Scientist: A methionine near the end of the target lies against both the first and third helices of a 92-residue minibinder. The target is Mu-like prophage FluMu protein gp41 from Shinella: MTVTYTLRTPVEHAGTTYQELTFREATTGDMIVADKFDGPNGKLIATFAAMSDVPLPAFKKVSMRDFNKIVLAVADLMGEDEAADGAA

The binder starts as: SNDGLTPVQKFLAKPMAQTQATMLDIFIARVAKLYEELGLDKKKLDEYIKKRERYKSIIKNEPEKITPGLVKRVTRFLNVLFDAIEELEALQ

The predicted pose of the binder on its target:
Amino acid sequence: MTVTYTLRTPVEHAGTTYQELTFREATTGDMIVADKFDGPNGKLIATFAAMSDVPLPAFKKVSMRDFNKIVLAVADLMGEDEAADGAA
Amino acid sequence: SNDGLTPVQKFLAKPMAQTQATMLDIFIARVAKLYEELGLDKKKLDEYIKKRERYKSIIKNEPEKITPGLVKRVTRFLNVLFDAIEELEALQ
């Protein structure tokens, strides 16, 4: 399961331009790496960078507007508040 | 009876909501400044402030209610604030 988001403001890093980002589901390995960062922002940015295979320095340049949209996109990958599949 | 939430999903929702609480403060402060500069009636701004206070209270005081659904609702409100900022800046 993946979600793709196109940055309103593309970012450049080390000669590469990042505009269309594809986020896979986070893994327990991503949790271990993110847990090494202090504060919620560091943990999220590290996790999002891993999920999209974007270098962390590049991901730090993402605008706040794009970051907010990415938060929404990742929330969709997190699944639901549950209850969606009640009857089986 | 919670087969829909993984440890990873629970791990991410809280830091996401905590980050959004900071964003709410930043965006509301910008809206308030624009309202002051434009001399606008503050009724709508007061509604935004009340909504921010409600979300921040949940995030700070009731962390068990932090779910992907809460994150989605706060994100939608942040987009409302961002759109308001763009509209107000165009009036300057």

Colleague: Every structure here is computed, and every verdict on binding is a prediction from a modelled interface, not a measurement.

Scientist: Suppose the binder has lysine in place of Glu36, which has no steady partner, and serine in place of Thr75, which touches target Asn68 and Leu72. Is it poorer?

Colleague: No, it is predicted to be better, and becomes the running best. Ser75 keeps target Leu72 and gains a backbone hydrogen bond with Asn68. Binder Val71 reaches target Ala75 and binder Asp83 pairs with target Arg65, perhaps because the helix sits closer.

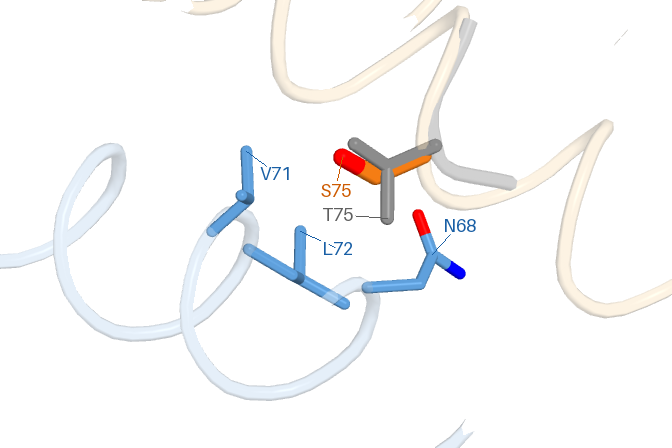
Serine (orange) in place of Thr75 (gray), with target Asn68, Val71 and Leu72 (blue). In every panel, a dashed line is a polar contact in that particular model; only those that persist from model to model count as bonds in the text.

Scientist: Where does a mutant stand with valine in place of Phe11, which touches target Met31 and Ala34, and asparagine in place of Lys72, which salt-bridges target Asp76?

Colleague: Far behind the running best, as modelled. Val11 loses Ala34, Asn72 only hydrogen-bonds to Asp76, and the binder shifts. Both may be too short.

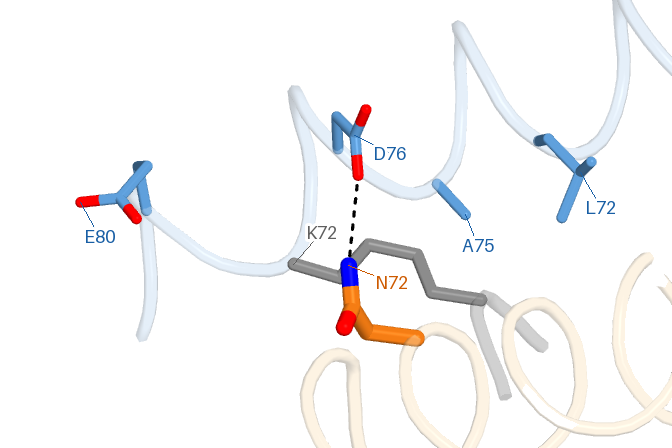
Asparagine in place of Lys72, with target Leu72, Ala75 and Asp76.

Scientist: Will leucine in place of both Phe11 and Glu86, the partner of target Arg8 and Arg65, strengthen binding?

Colleague: No, predicted binding weakens. Leu11 misses target Ala34 and Leu86 forms neither salt bridge; either loss could matter.

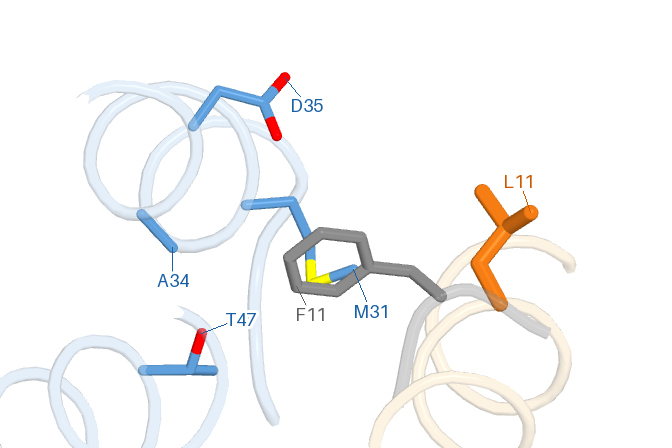
Leucine in place of Phe11, with target Met31 and Ala34.

Scientist: Take glutamate in place of Leu78, beside target Asn68, and isoleucine in place of Phe82, against target Met64 and Arg65. Is that poorer?

Colleague: Yes, in the prediction. Glu78 only grazes Asn68, Ile82 trades Met64 for Asn68, and binder Asp83 loses its salt bridge. Looser packing may be responsible.

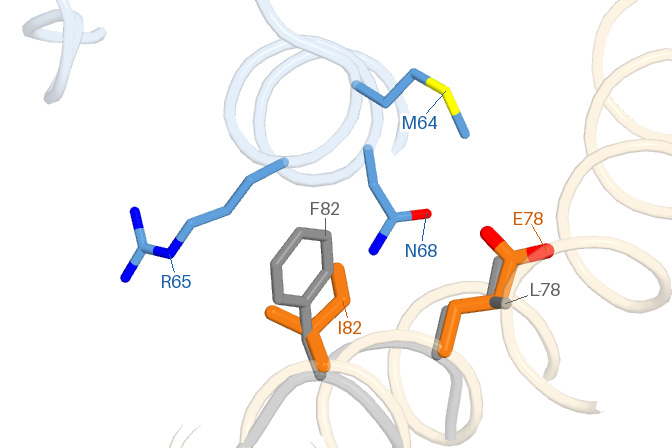
Isoleucine in place of Phe82 and glutamate in place of Leu78, with target Met64, Arg65 and Asn68.

Scientist: How does the binder rank with asparagine in place of Leu12, against target Thr47 and Met78, and lysine in place of Thr19, hydrogen-bonded to target Asn41?

Colleague: Far behind in predicted binding. Asn12 exchanges Thr47 for target Met31, and Lys19 loses the hydrogen bond. A polar amide probably suits those methionines poorly.

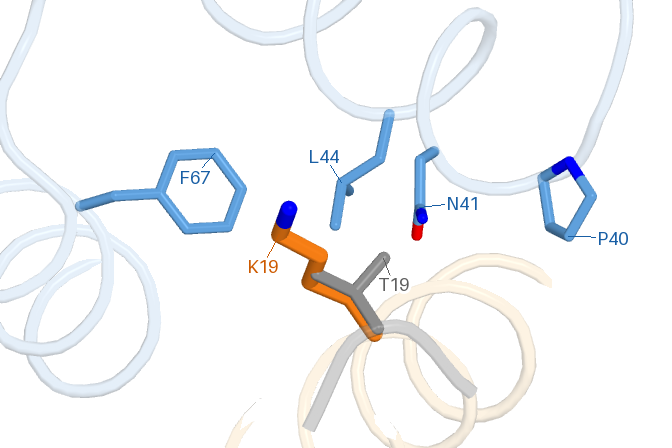
Lysine in place of Thr19, with target Asn41 and Phe67.

Scientist: Will methionine in place of Val71, against target Ala75, and alanine in place of Leu78, against target Asn68, tighten binding?

Colleague: No, it is predicted to be much weaker. Both contacts fade, suggesting the original sizes fit better.

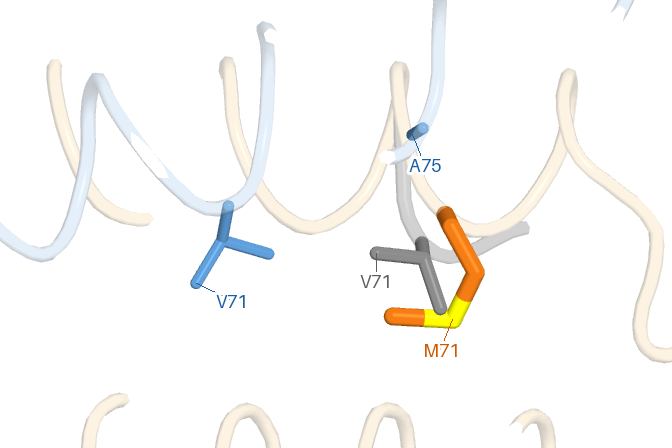
Methionine in place of binder Val71, with target Val71 and Ala75.

Scientist: Suppose there is valine in place of Ser75, beside target Asn68 and Leu72. Does binding suffer?

Colleague: Yes, greatly, as computed. Val75 adds contact with target Val71, but the binder's own Val71 leaves target Ala75. The branched side chain may wedge the helices apart.

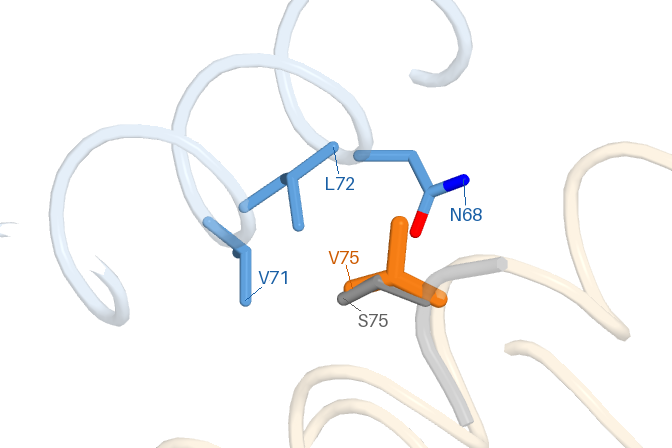
Valine in place of Ser75, with target Asn68, Val71 and Leu72.

Scientist: Where does aspartate in place of Phe11 stand, combined with alanine in place of Lys72? The originals cover target Met31 and Ala34, and Leu72, Ala75 and Asp76, respectively.

Colleague: Far behind, by prediction. Both replacements hardly reach the target, so lost nonpolar packing and the missing salt bridge are likely causes.

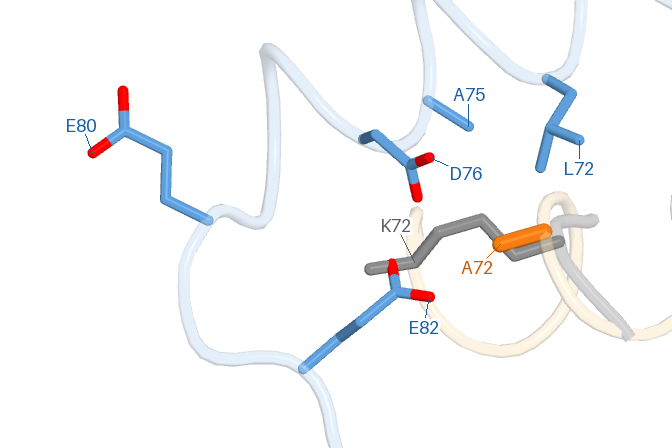
Alanine in place of Lys72, with target Leu72, Ala75 and Asp76.

Scientist: Will tryptophan in place of Phe11, over target Met31 and Ala34, engage more strongly?

Colleague: Yes, predicted binding strengthens, and the change joins the running best. Trp11 keeps both contacts and adds target Thr47; its larger ring apparently covers the patch better.

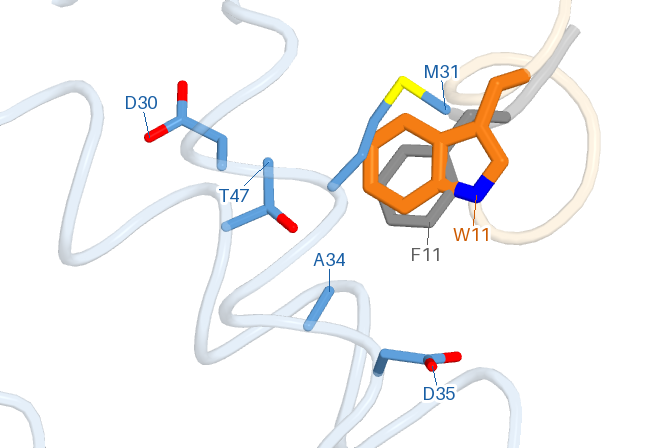
Tryptophan in place of Phe11, with target Met31, Ala34 and Thr47.

Scientist: Suppose threonine returns in place of Ser75, beside target Asn68 and Leu72. Is the binder poorer?

Colleague: Yes, far poorer in the model. The backbone hydrogen bond with Asn68 disappears, and the reversal suggests serine drove the first mutant's gain.

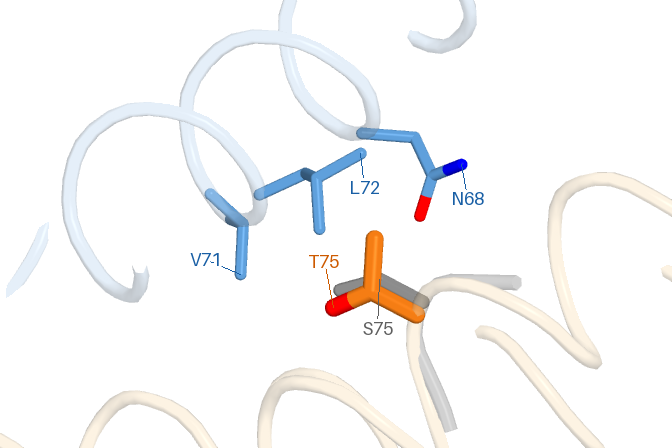
Threonine in place of Ser75, with target Asn68, Val71 and Leu72.

Scientist: How does tryptophan in place of Val8 rank? The valine nestles against target Ala26, Thr27, Thr28 and Met31.

Colleague: Its predicted binding falls far behind. Trp8 keeps only Ala26 and meets target Glu25 and Met78 instead, probably because it overfills the niche.

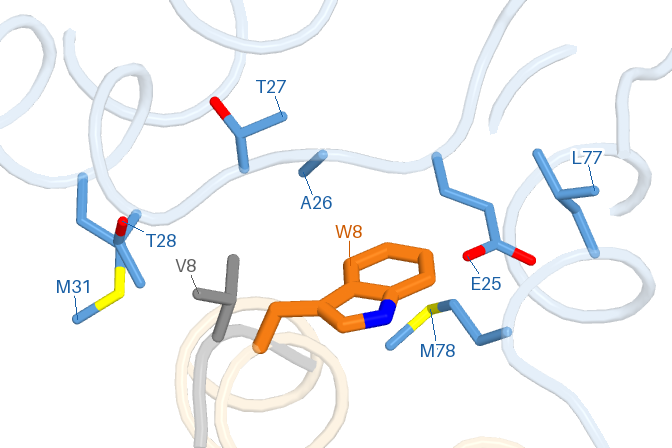
Tryptophan in place of Val8, with target Glu25, Ala26, Met31 and Met78.

Scientist: Will tyrosine in place of Leu12, against target Thr47 and Met78, grip more firmly?

Colleague: No, much less firmly, as modelled. Tyr12 gains target Ala26 and Val74 but loses Thr47, while binder Met16 leaves target Ala75. The ring may crowd this spot.

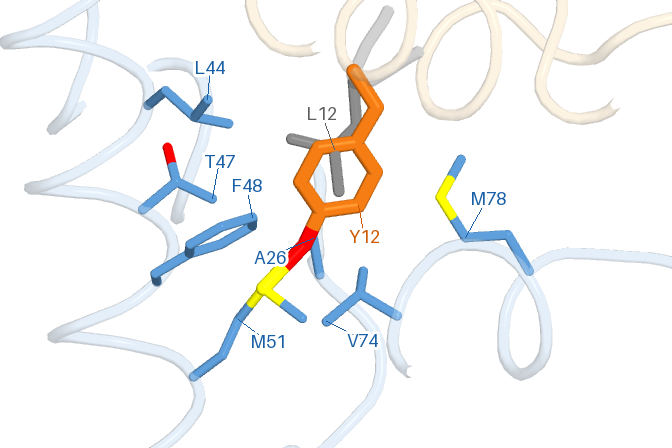
Tyrosine in place of Leu12, with target Ala26, Thr47, Val74 and Met78.

Scientist: Imagine leucine in place of Gln9, hydrogen-bonded to target Met78's backbone, and glycine in place of Gln18, against target Pro40. Is that poorer?

Colleague: Yes, it is predicted to be much poorer. Leu9 still touches Met78 but cannot make that bond. Gly18 loses Pro40 and may also loosen the helix.

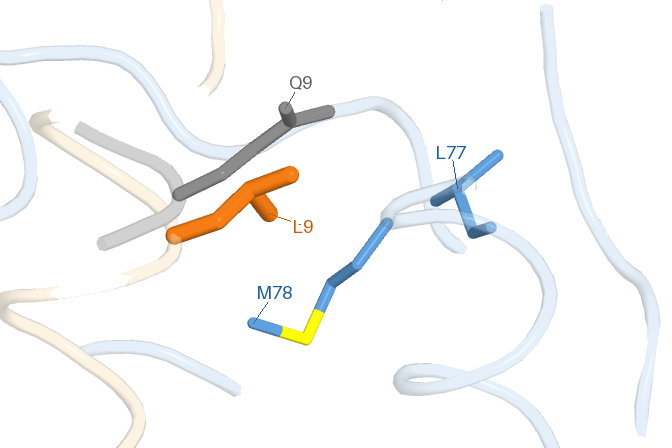
Leucine in place of Gln9, with target Leu77 and Met78.

Scientist: Where does arginine in place of Met16 stand, with isoleucine in place of Met23? Met16 sits among target Leu44, Phe48, Val71, Val74, Ala75 and Met78; Met23 touches target Phe67 and Asn68.

Colleague: Far behind, by prediction, and the binder cannot be placed reliably enough to read contacts. Burying a charge in that greasy pocket is a plausible cause.

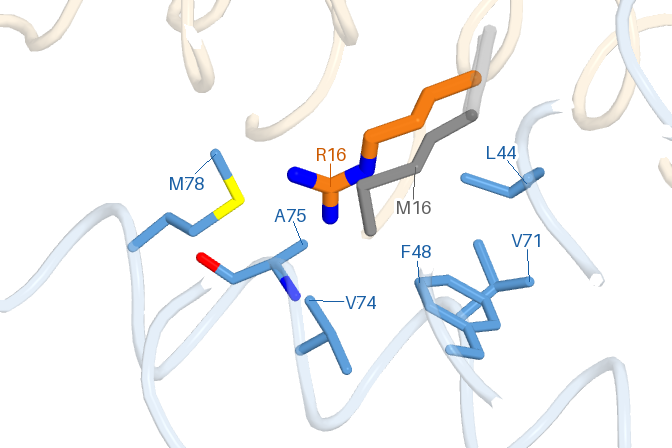
Arginine in place of Met16, with target Leu44, Phe48, Val74 and Met78.

Scientist: Will alanine in place of Phe27, against target Met64, and serine in place of Asn79, hydrogen-bonded to target Asn68, strengthen binding?

Colleague: Yes, as computed, and both enter the running best. Ala27 loses Met64, Ser79 keeps the bond, and binder Phe82 gains a backbone hydrogen bond with target Arg65. The contacts don't reveal which change helps.

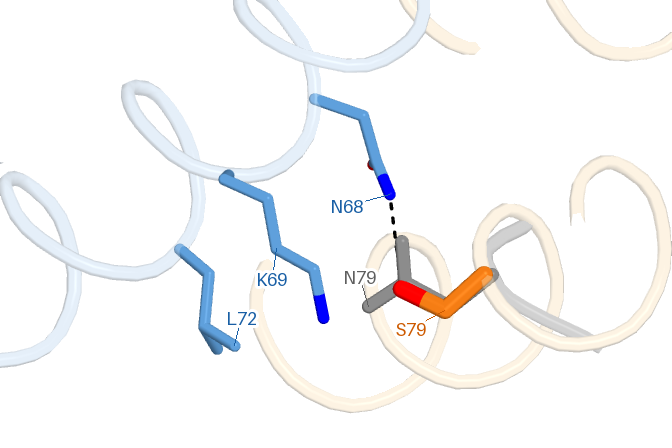
Serine in place of Asn79, with target Asn68, Lys69 and Leu72.

Scientist: Suppose there is aspartate in place of Asn2, which brushes target Glu82, and methionine in place of Ser75, beside target Asn68 and Leu72. Is binding poorer?

Colleague: Yes, far poorer in the prediction. Asp2 has no steady partner. Met75 keeps the backbone bond, but binder Val71 loses target Ala75, again suggesting crowding.

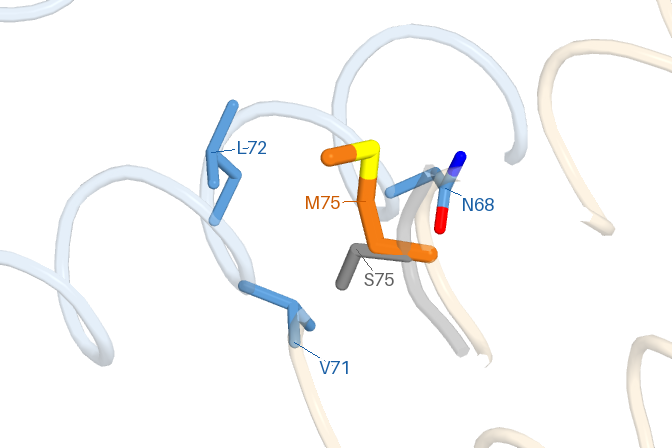
Methionine in place of Ser75, with target Asn68, Val71 and Leu72.

Scientist: How does that aspartate in place of Asn2 rank alongside leucine in place of Met16, which fills the target's greasy pocket?

Colleague: Far behind in modelled binding. Asp2 again sits free, and Leu16 keeps target Leu44, Phe48 and Val71 but misses Val74, Ala75 and Met78. Leucine probably lacks the reach, though the aspartate may contribute.

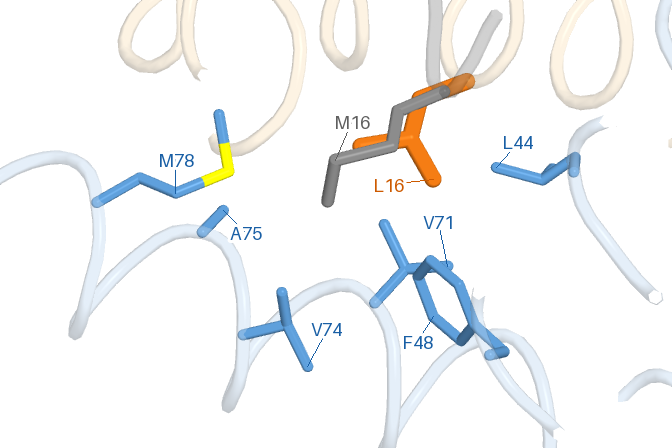
Leucine in place of Met16, with target Leu44, Phe48, Val74 and Met78.

Scientist: Which design is best overall?

Colleague: The one carrying Trp11, Ala27, Lys36, Ser75 and Ser79, predicted to bind far better than the start: SNDGLTPVQKWLAKPMAQTQATMLDIAIARVAKLYKELGLDKKKLDEYIKKRERYKSIIKNEPEKITPGLVKRVSRFLSVLFDAIEELEALQ

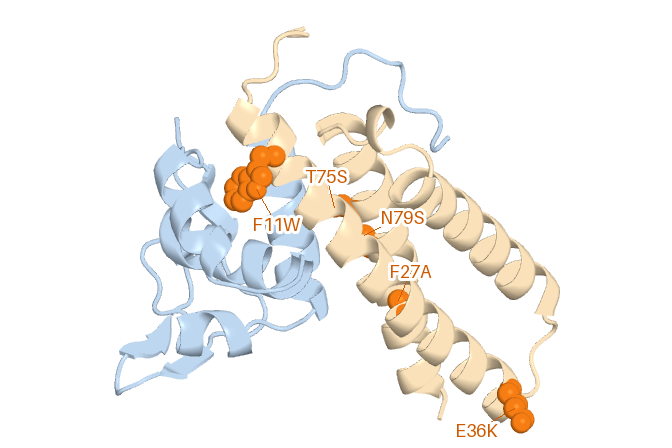
The final complex, with the target pale blue, the binder pale orange and changed side chains as orange spheres.

Scientist: What does this target want from a binder?

Colleague: On the binder's first helix, the predictions favor nonpolar side chains sized to their sites: compact Val8, broad Trp11, aliphatic Leu12, and long, flexible Met16 spanning the pocket from target Leu44 to Met78. Binder Gln9 and Thr19 add hydrogen bonds alongside.

On the third helix, they favor small Ser75 and hydrogen-bonding Ser79 facing target Asn68, with binder Val71, Leu78 and Phe82 supplying packing. Binder Lys72 complements target Asp76, while binder Asp83 and Glu86 meet the target's arginines.

They disfavor large rings at binder positions 8 and 12 and extra bulk at 75. Charge at 11 or 16 and lost salt bridges also look costly, although that evidence comes from paired changes.